Interviewer: The target is coenzyme PQQ synthesis protein D (PqqD) from Synechococcales: MNSTPESCTYKRNPKAIFTDLDGETALFQSETCDYLILNSTGSEIWQLLKSPLTANEICDKLTDAYEVDPANCRSEVDAFLSIAIEKEVIQS

The starting binder is a nanobody: QVQLVESGGGLVQAGDSLRVSCAGSGFTSRIDLMGWFRQAPGKEREFVASINYDGRTIYADSVRGRFTISRDNAESMMYLQMNSLKPEDTAVYYCAAFEIKGRVSFATVFEIYWGQGTQVTVSS

Co-folded model of the target and the binder:
């Protein structure tokens, strides 16, 4: 299965409420009643998505910050974005 | 089937204290994370506090320093001690239990089970 198109951008769903959890992030989607806890790297992605970004841009920023192994970054970011869209906390 | 039953709500005056309780039953697995939410009329339900199995607590800024969440894992009970209550704390308070639904590298996903709610009214 191919990864998401490189031109696709992702952004926060404004319906997702978030709270800082001492370096992690709790996300609550009040309409679907879905709850996620993002670890430190997921929290960094959430911070980056204050503005729309592509999956490649997210990976570039994470690997530049030494958050994620470059060899695994895209597959891990794609998996995260897929579940975040399914739970309606991120939009594309 | 999962059931959460809140109790202890009531009418109090500003500055008073009140303790609400949540009794849980019917879980198929250990519930690591539990919490309290509240909903005032005309507003969306908002996070108040959470506590994990090991006792790590997190509070919304609006209640930090005034509210204390605790749990008794042996009795499947959770409590919220609310001190220095203000009229803006008036809401229905809901107990929540968070069951893990899945994990990916950067996130843990939960399903939320809700109680019926208990009314807390703070008069000035």
């Amino acid at each position: 299965m191919n990864s998401t198109p490189e031109s696709c951008t992702y952004k926060r769903n404004p319906k997702a409420i978030f709270t800082d959890l001492d370096g992690e992030t709790a996300l609550f989607q009040s309409e679907t009643c879905d709850y996620l806890i993002l670890n430190s790297t997921g929290s960094e992605i959430w911070q980056l998505l204050k503005s729309p970004l592509t999956a490649n841009e997210i990976c570039d920023k994470l690997t530049d910050a030494y958050e994620v192994d470059p060899a695994n970054c895209r597959s891990e970011v794609d998996a995260f974005l897929s579940i975040a869209i399914e739970k309606e906390v991120i939009q594309s | 089937q999962v059931q959460l039953v809140e109790s202890g709500g009531g009418l109090v005056q500003a500055g008073d204290s009140l303790r609400v309780s949540c009794a849980g039953s019917g879980f198929t697995s250990r519930i690591d994370l539990m919490g309290w939410f509240r909903q005032a009329p005309g507003k969306e339900r908002e996070f108040v506090a959470s506590i994990n199995y090991d006792g790590r607590t997190i509070y919304a800024d609006s209640v930090r320093g005034r509210f204390t969440i605790s749990r008794d894992n042996a009795e499947s009970m959770m409590y919220l001690q609310m001190n220095s209550l203000k009229p803006e704390d008036t809401a229905v308070y809901y107990c929540a239990a968070f069951e893990i639904k899945g994990r990916v590298s950067f996130a843990t996903v939960f399903e939320i089970y809700w109680g019926q709610g208990t009314q807390v009214t703070v008069s000035s």

Where do they meet?

Designer: Numbering each chain sequentially, the binder's CDR3 loop pairs with the target's Tyr35–Leu38 strand and reaches the helices carrying Ile45 and Phe80. All structures and binding changes here are predictions, not measurements. Each round mutates the reference, the best design so far.

Interviewer: Briefly: the binder's Phe98→Ile with Ser105→Thr, and binding?

Designer: They are predicted to impair it. Ile98 still touches target Tyr35, and Thr105 keeps Asn39 and Glu76, so the contacts don't explain why.

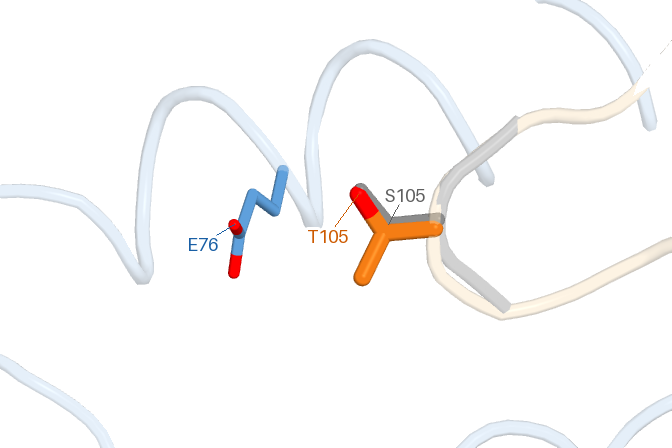
Ser105→Thr beside target Glu76, with the old side chain gray, the new orange and target residues blue. Throughout, dashed lines are the polar contacts of just the one model drawn; the discussion ignores those that don't recur across predictions.

Interviewer: Will Phe106→Met let the binder engage more strongly?

Designer: No, about as strongly, by prediction. Methionine loses target Gly42, Val68 and Val77 but keeps Ile45, Phe80 and the backbone bond to Asn39, which apparently suffices.

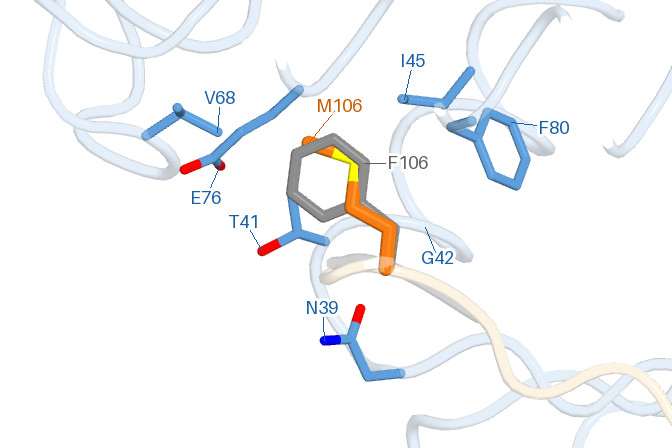
Phe106→Met among target Asn39, Ile45, Val68 and Phe80.

Interviewer: Explain how Ser105→Glu changes binding.

Designer: It leaves predicted binding as is. Glutamate sits near the like-charged target Glu76, a cost perhaps offset by a new salt bridge from binder Arg56 to target Asp22.

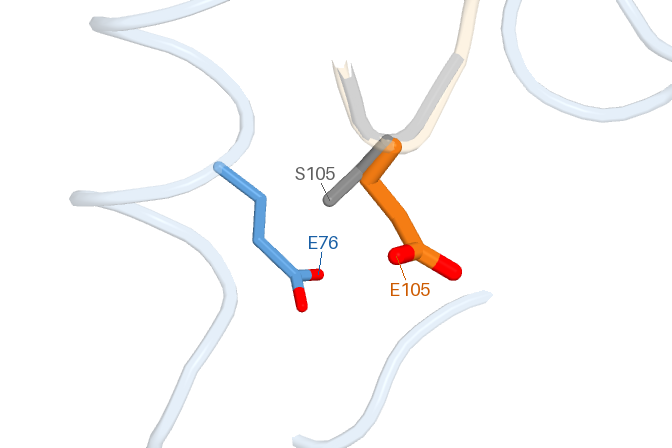
Ser105→Glu beside target Glu76.

Interviewer: Phe110→Gln and binding?

Designer: It greatly impairs predicted binding. The ring lay against target Tyr35 and Ile37. The mutant cannot be placed reliably, so its contacts are unknown.

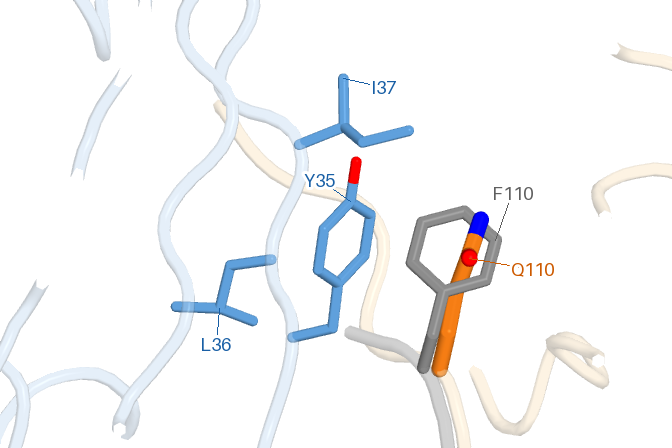
Phe110→Gln with target Tyr35, Leu36 and Ile37.

Interviewer: Will Ser105→Gln with Phe110→Thr strengthen the hold?

Designer: No, the modelled hold is far weaker. Gln105 loses the backbone bond to target Asn39, and Thr110 loses Ile37 and backbone pairing with Tyr35. Either could contribute.

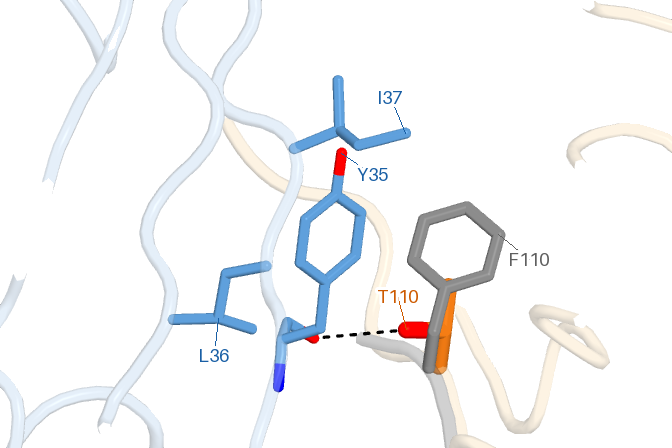
Phe110→Thr with target Tyr35, Leu36 and Ile37.

Interviewer: How does Phe110→His change binding?

Designer: It erodes computed binding. Histidine keeps the backbone pairing with target Tyr35 but loses Ile37; a smaller, polar ring probably covers this hydrophobic patch less well.

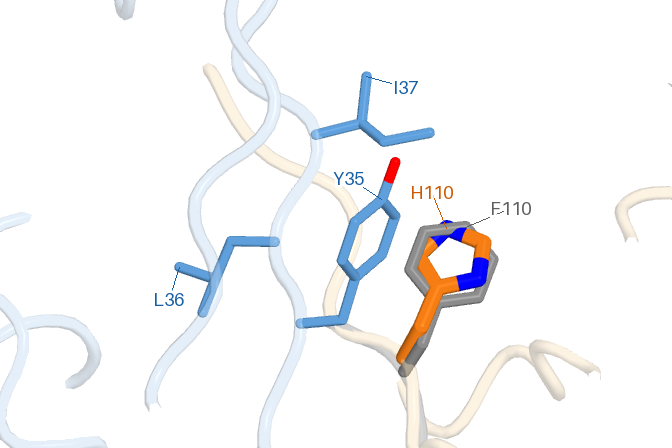
Phe110→His with target Tyr35, Leu36 and Ile37.

Interviewer: Briefly, Phe98→Tyr with Phe110→Trp?

Designer: They impair predicted binding. Tyr98 hydrogen-bonds to the backbone of target Cys33 and Trp110 adds Leu36, but binder Ile112 loses target Phe28 and Tyr35, and binder Val109 loses Lys87. Tryptophan may crowd its neighbours.

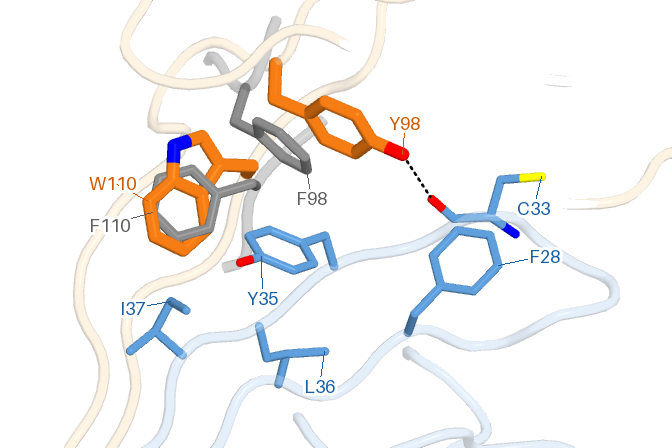
Phe110→Trp and Phe98→Tyr with target Phe28, Cys33 and Tyr35.

Interviewer: Will Val104→Phe with Thr108→Tyr engage the target more strongly?

Designer: No, less strongly, as modelled. Tyr108 keeps its backbone bond to target Ile37, but Phe104 loses Phe80. Binder Phe106 trades target Thr41 and Gly42 for Ala79 and Ile83, suggesting that added bulk shifts the loop.

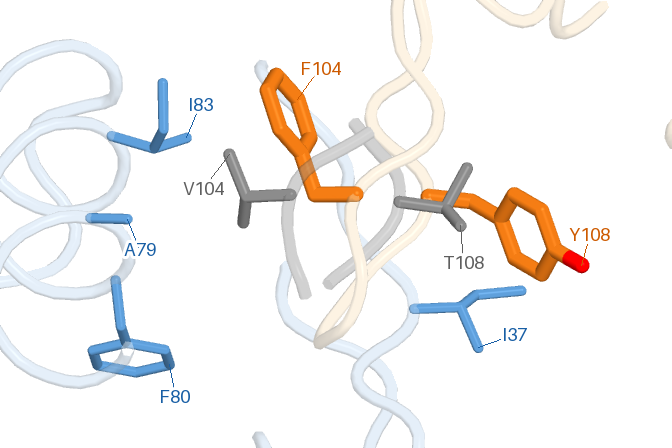
Thr108→Tyr and Val104→Phe with target Ile37, Phe80 and Ile83.

Interviewer: Explain what Ile112→Lys does.

Designer: It boosts predicted binding, and this design replaces the start as the reference. Isoleucine touched target Phe28 and Tyr35; lysine instead lies along Cys33, hydrogen-bonds to Thr32's backbone and forms a salt bridge with Asp34. These gains seem to outweigh losses elsewhere, including binder Phe110's backbone bond to Tyr35.

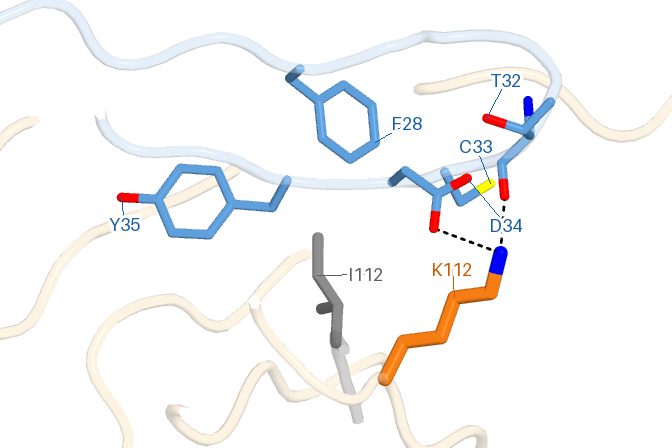
Ile112→Lys with target Phe28, Thr32, Cys33, Asp34 and Tyr35.

Interviewer: Phe110→Gly and binding?

Designer: It is expected to impair it. The ring covered target Tyr35, Leu36 and Ile37, whereas glycine, lacking a side chain, only grazes Tyr35. This reference apparently relies on that cover.

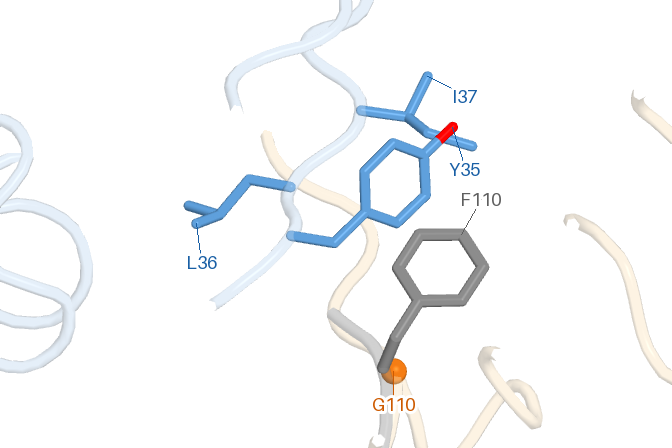
Phe110→Gly with target Tyr35, Leu36 and Ile37.

Interviewer: Will Ser105→Met tighten binding?

Designer: No, computed binding is about the same. In this reference, serine hydrogen-bonds to target Glu76. Methionine gives that up but rests against Glu76, Ala79 and Phe80, possibly an even trade.

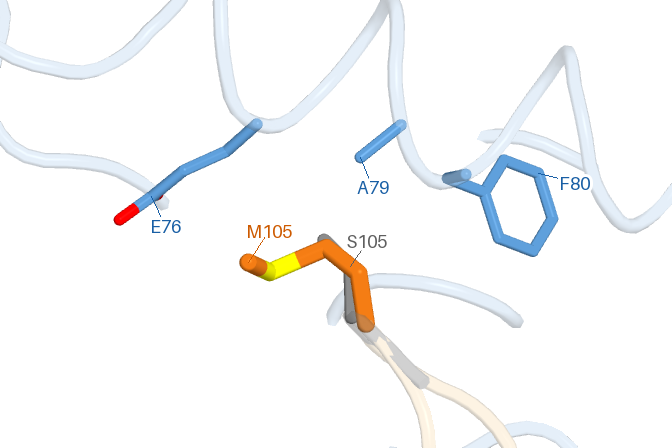
Ser105→Met with target Glu76, Ala79 and Phe80.

Interviewer: How do Ile58→His and Phe106→Gly change binding?

Designer: They erode it in the prediction. His58, in CDR2, exchanges target Thr19 for Asp20 and Leu21. Gly106 keeps the backbone bond to Asn39 but vacates the pocket by Ile45 and Phe80, a plausible cost, though neither mutation is isolated.

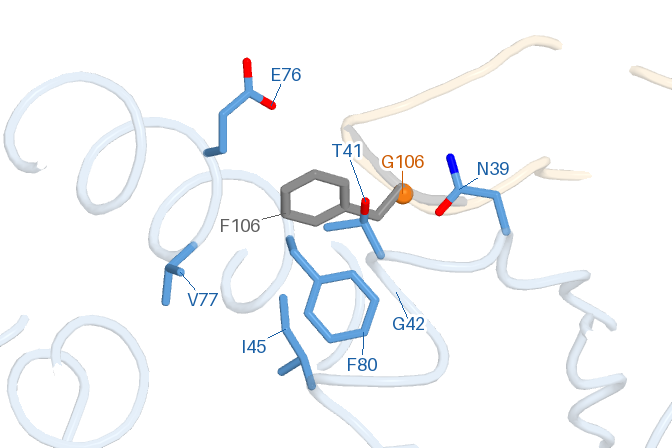
Phe106→Gly among target Asn39, Ile45 and Phe80.

Interviewer: Briefly, Gly102→Glu with Glu111→Arg?

Designer: They impair modelled binding. Neither position touches the target consistently, before or after, yet binder Phe106 loses target Thr41, Gly42 and Ile45. The effect may travel through the loop's shape.

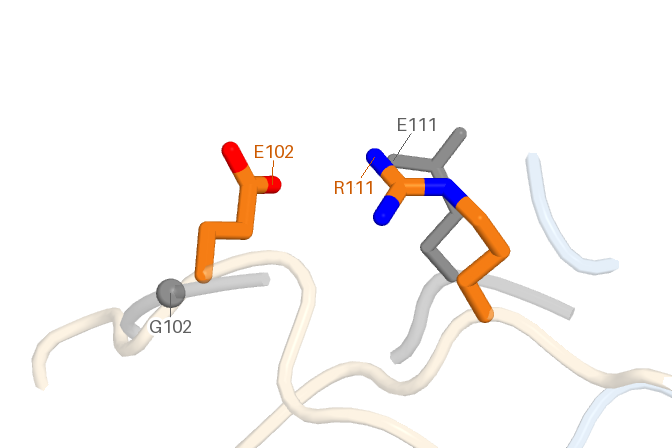
Gly102→Glu and Glu111→Arg, with no target residue near enough to draw.

Interviewer: Will Ile58→Tyr with Phe106→Ile bind more strongly?

Designer: No, less strongly, by prediction. Tyr58 loses target Thr19, and the shorter, branched Ile106 misses Ile45 and Glu76. Binder Val104 and Ala107 also lose helix contacts, so the cause may be shared.

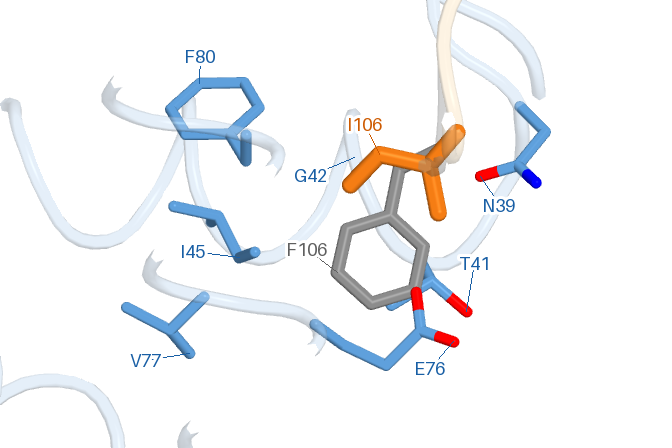
Phe106→Ile among target Asn39, Ile45, Glu76 and Phe80.

Interviewer: Explain the effect of Phe98→Tyr with Ala107→Ile.

Designer: They boost predicted binding, and both join Lys112 in the reference. Alanine touched only target Phe80; isoleucine also reaches Leu36, Leu38 and Ile83, apparently filling a hydrophobic gap between strand and helix. Tyr98 keeps Tyr35 and adds a hydrogen bond to Cys33's backbone. Neither mutation appears alone, so the credit goes to the pair.

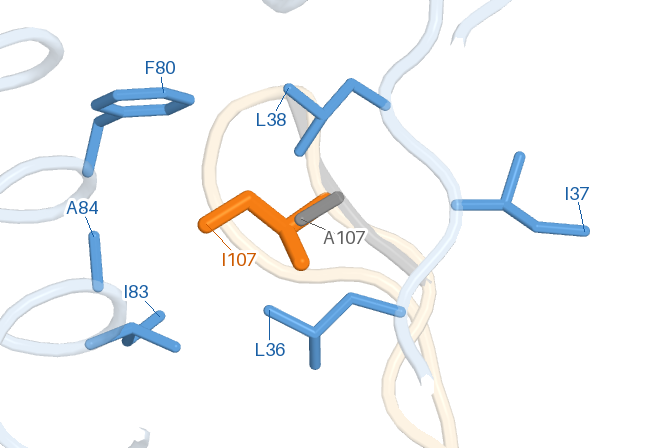
Ala107→Ile among target Leu36, Leu38, Phe80 and Ile83.

Interviewer: Phe110→Asn and binding?

Designer: Essentially no predicted effect, so the reference stays. Asparagine loses target Leu36 and Ile37 and just brushes Tyr35, while binder Ser105 gains a bond to target Glu76's backbone. Perhaps Tyr98 and Ile107 make the ring less necessary than before.

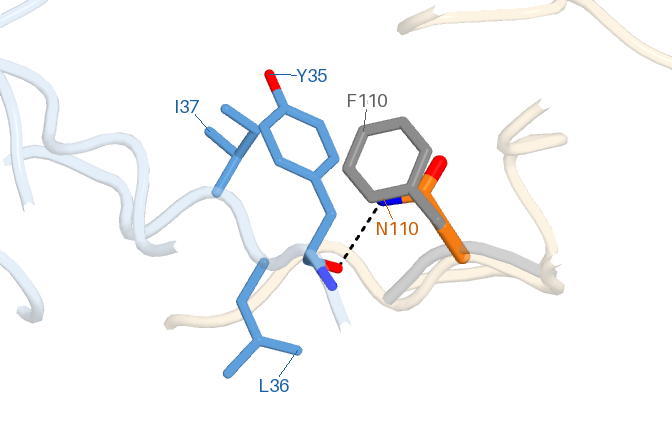
Phe110→Asn with target Tyr35, Leu36 and Ile37.

Interviewer: Will Ile58→His with Phe106→Gly let this reference engage more strongly?

Designer: No, about as strongly, as computed. Position 58 has no lasting contact either way, and Gly106 again keeps only its backbone bond to target Asn39. The same pair hurt earlier, so the newer contacts may compensate.

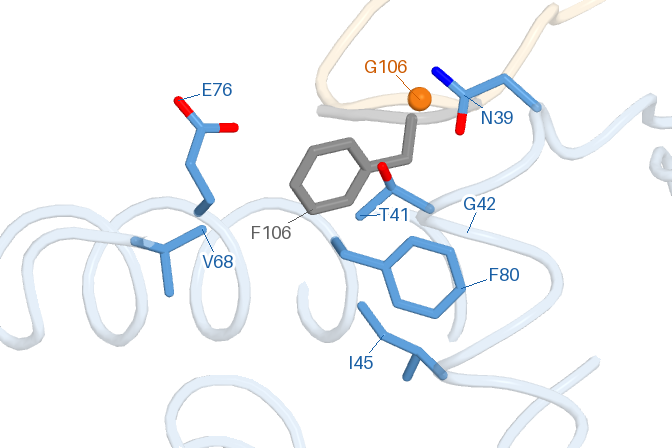
Phe106→Gly among target Asn39, Ile45, Val68 and Phe80.

Interviewer: Which design comes out best overall?

Designer: The one carrying Phe98→Tyr, Ala107→Ile and Ile112→Lys, predicted to bind better than the start, with a confidently modelled interface: QVQLVESGGGLVQAGDSLRVSCAGSGFTSRIDLMGWFRQAPGKEREFVASINYDGRTIYADSVRGRFTISRDNAESMMYLQMNSLKPEDTAVYYCAAYEIKGRVSFITVFEKYWGQGTQVTVSS

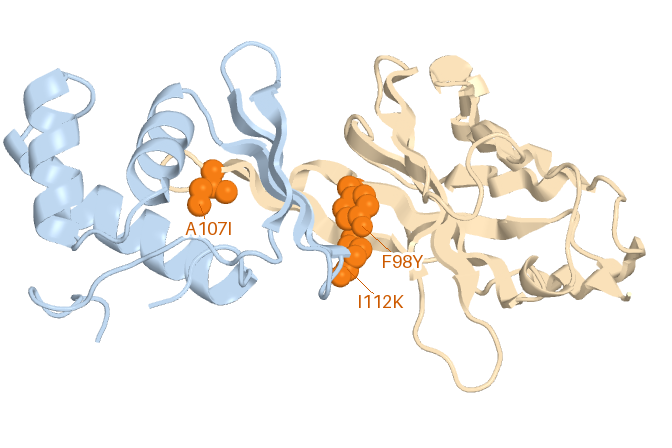
The final complex, target pale blue and binder pale orange, with the mutated side chains as orange spheres.

Interviewer: What does this target want from a binder?

Designer: The predictions favor a CDR3 whose backbone at 106 and 108 pairs with target Asn39 and Ile37. Around that, they favor lysine at 112 facing target Asp34 and, as a pair, isoleucine at 107 between Leu36 and Phe80 and tyrosine at 98 bonding to Cys33.

They also favor keeping phenylalanine at 110 over the target's strand, and phenylalanine or methionine at 106 in the helical pocket, though both positions seem more forgiving once Tyr98 and Ile107 are present. Position 105 accepts glutamate or methionine without gain. They discourage bulky rings at 104 and 108 together, and the charged pair Glu102 and Arg111, which shows that even residues away from the target can cost predicted binding.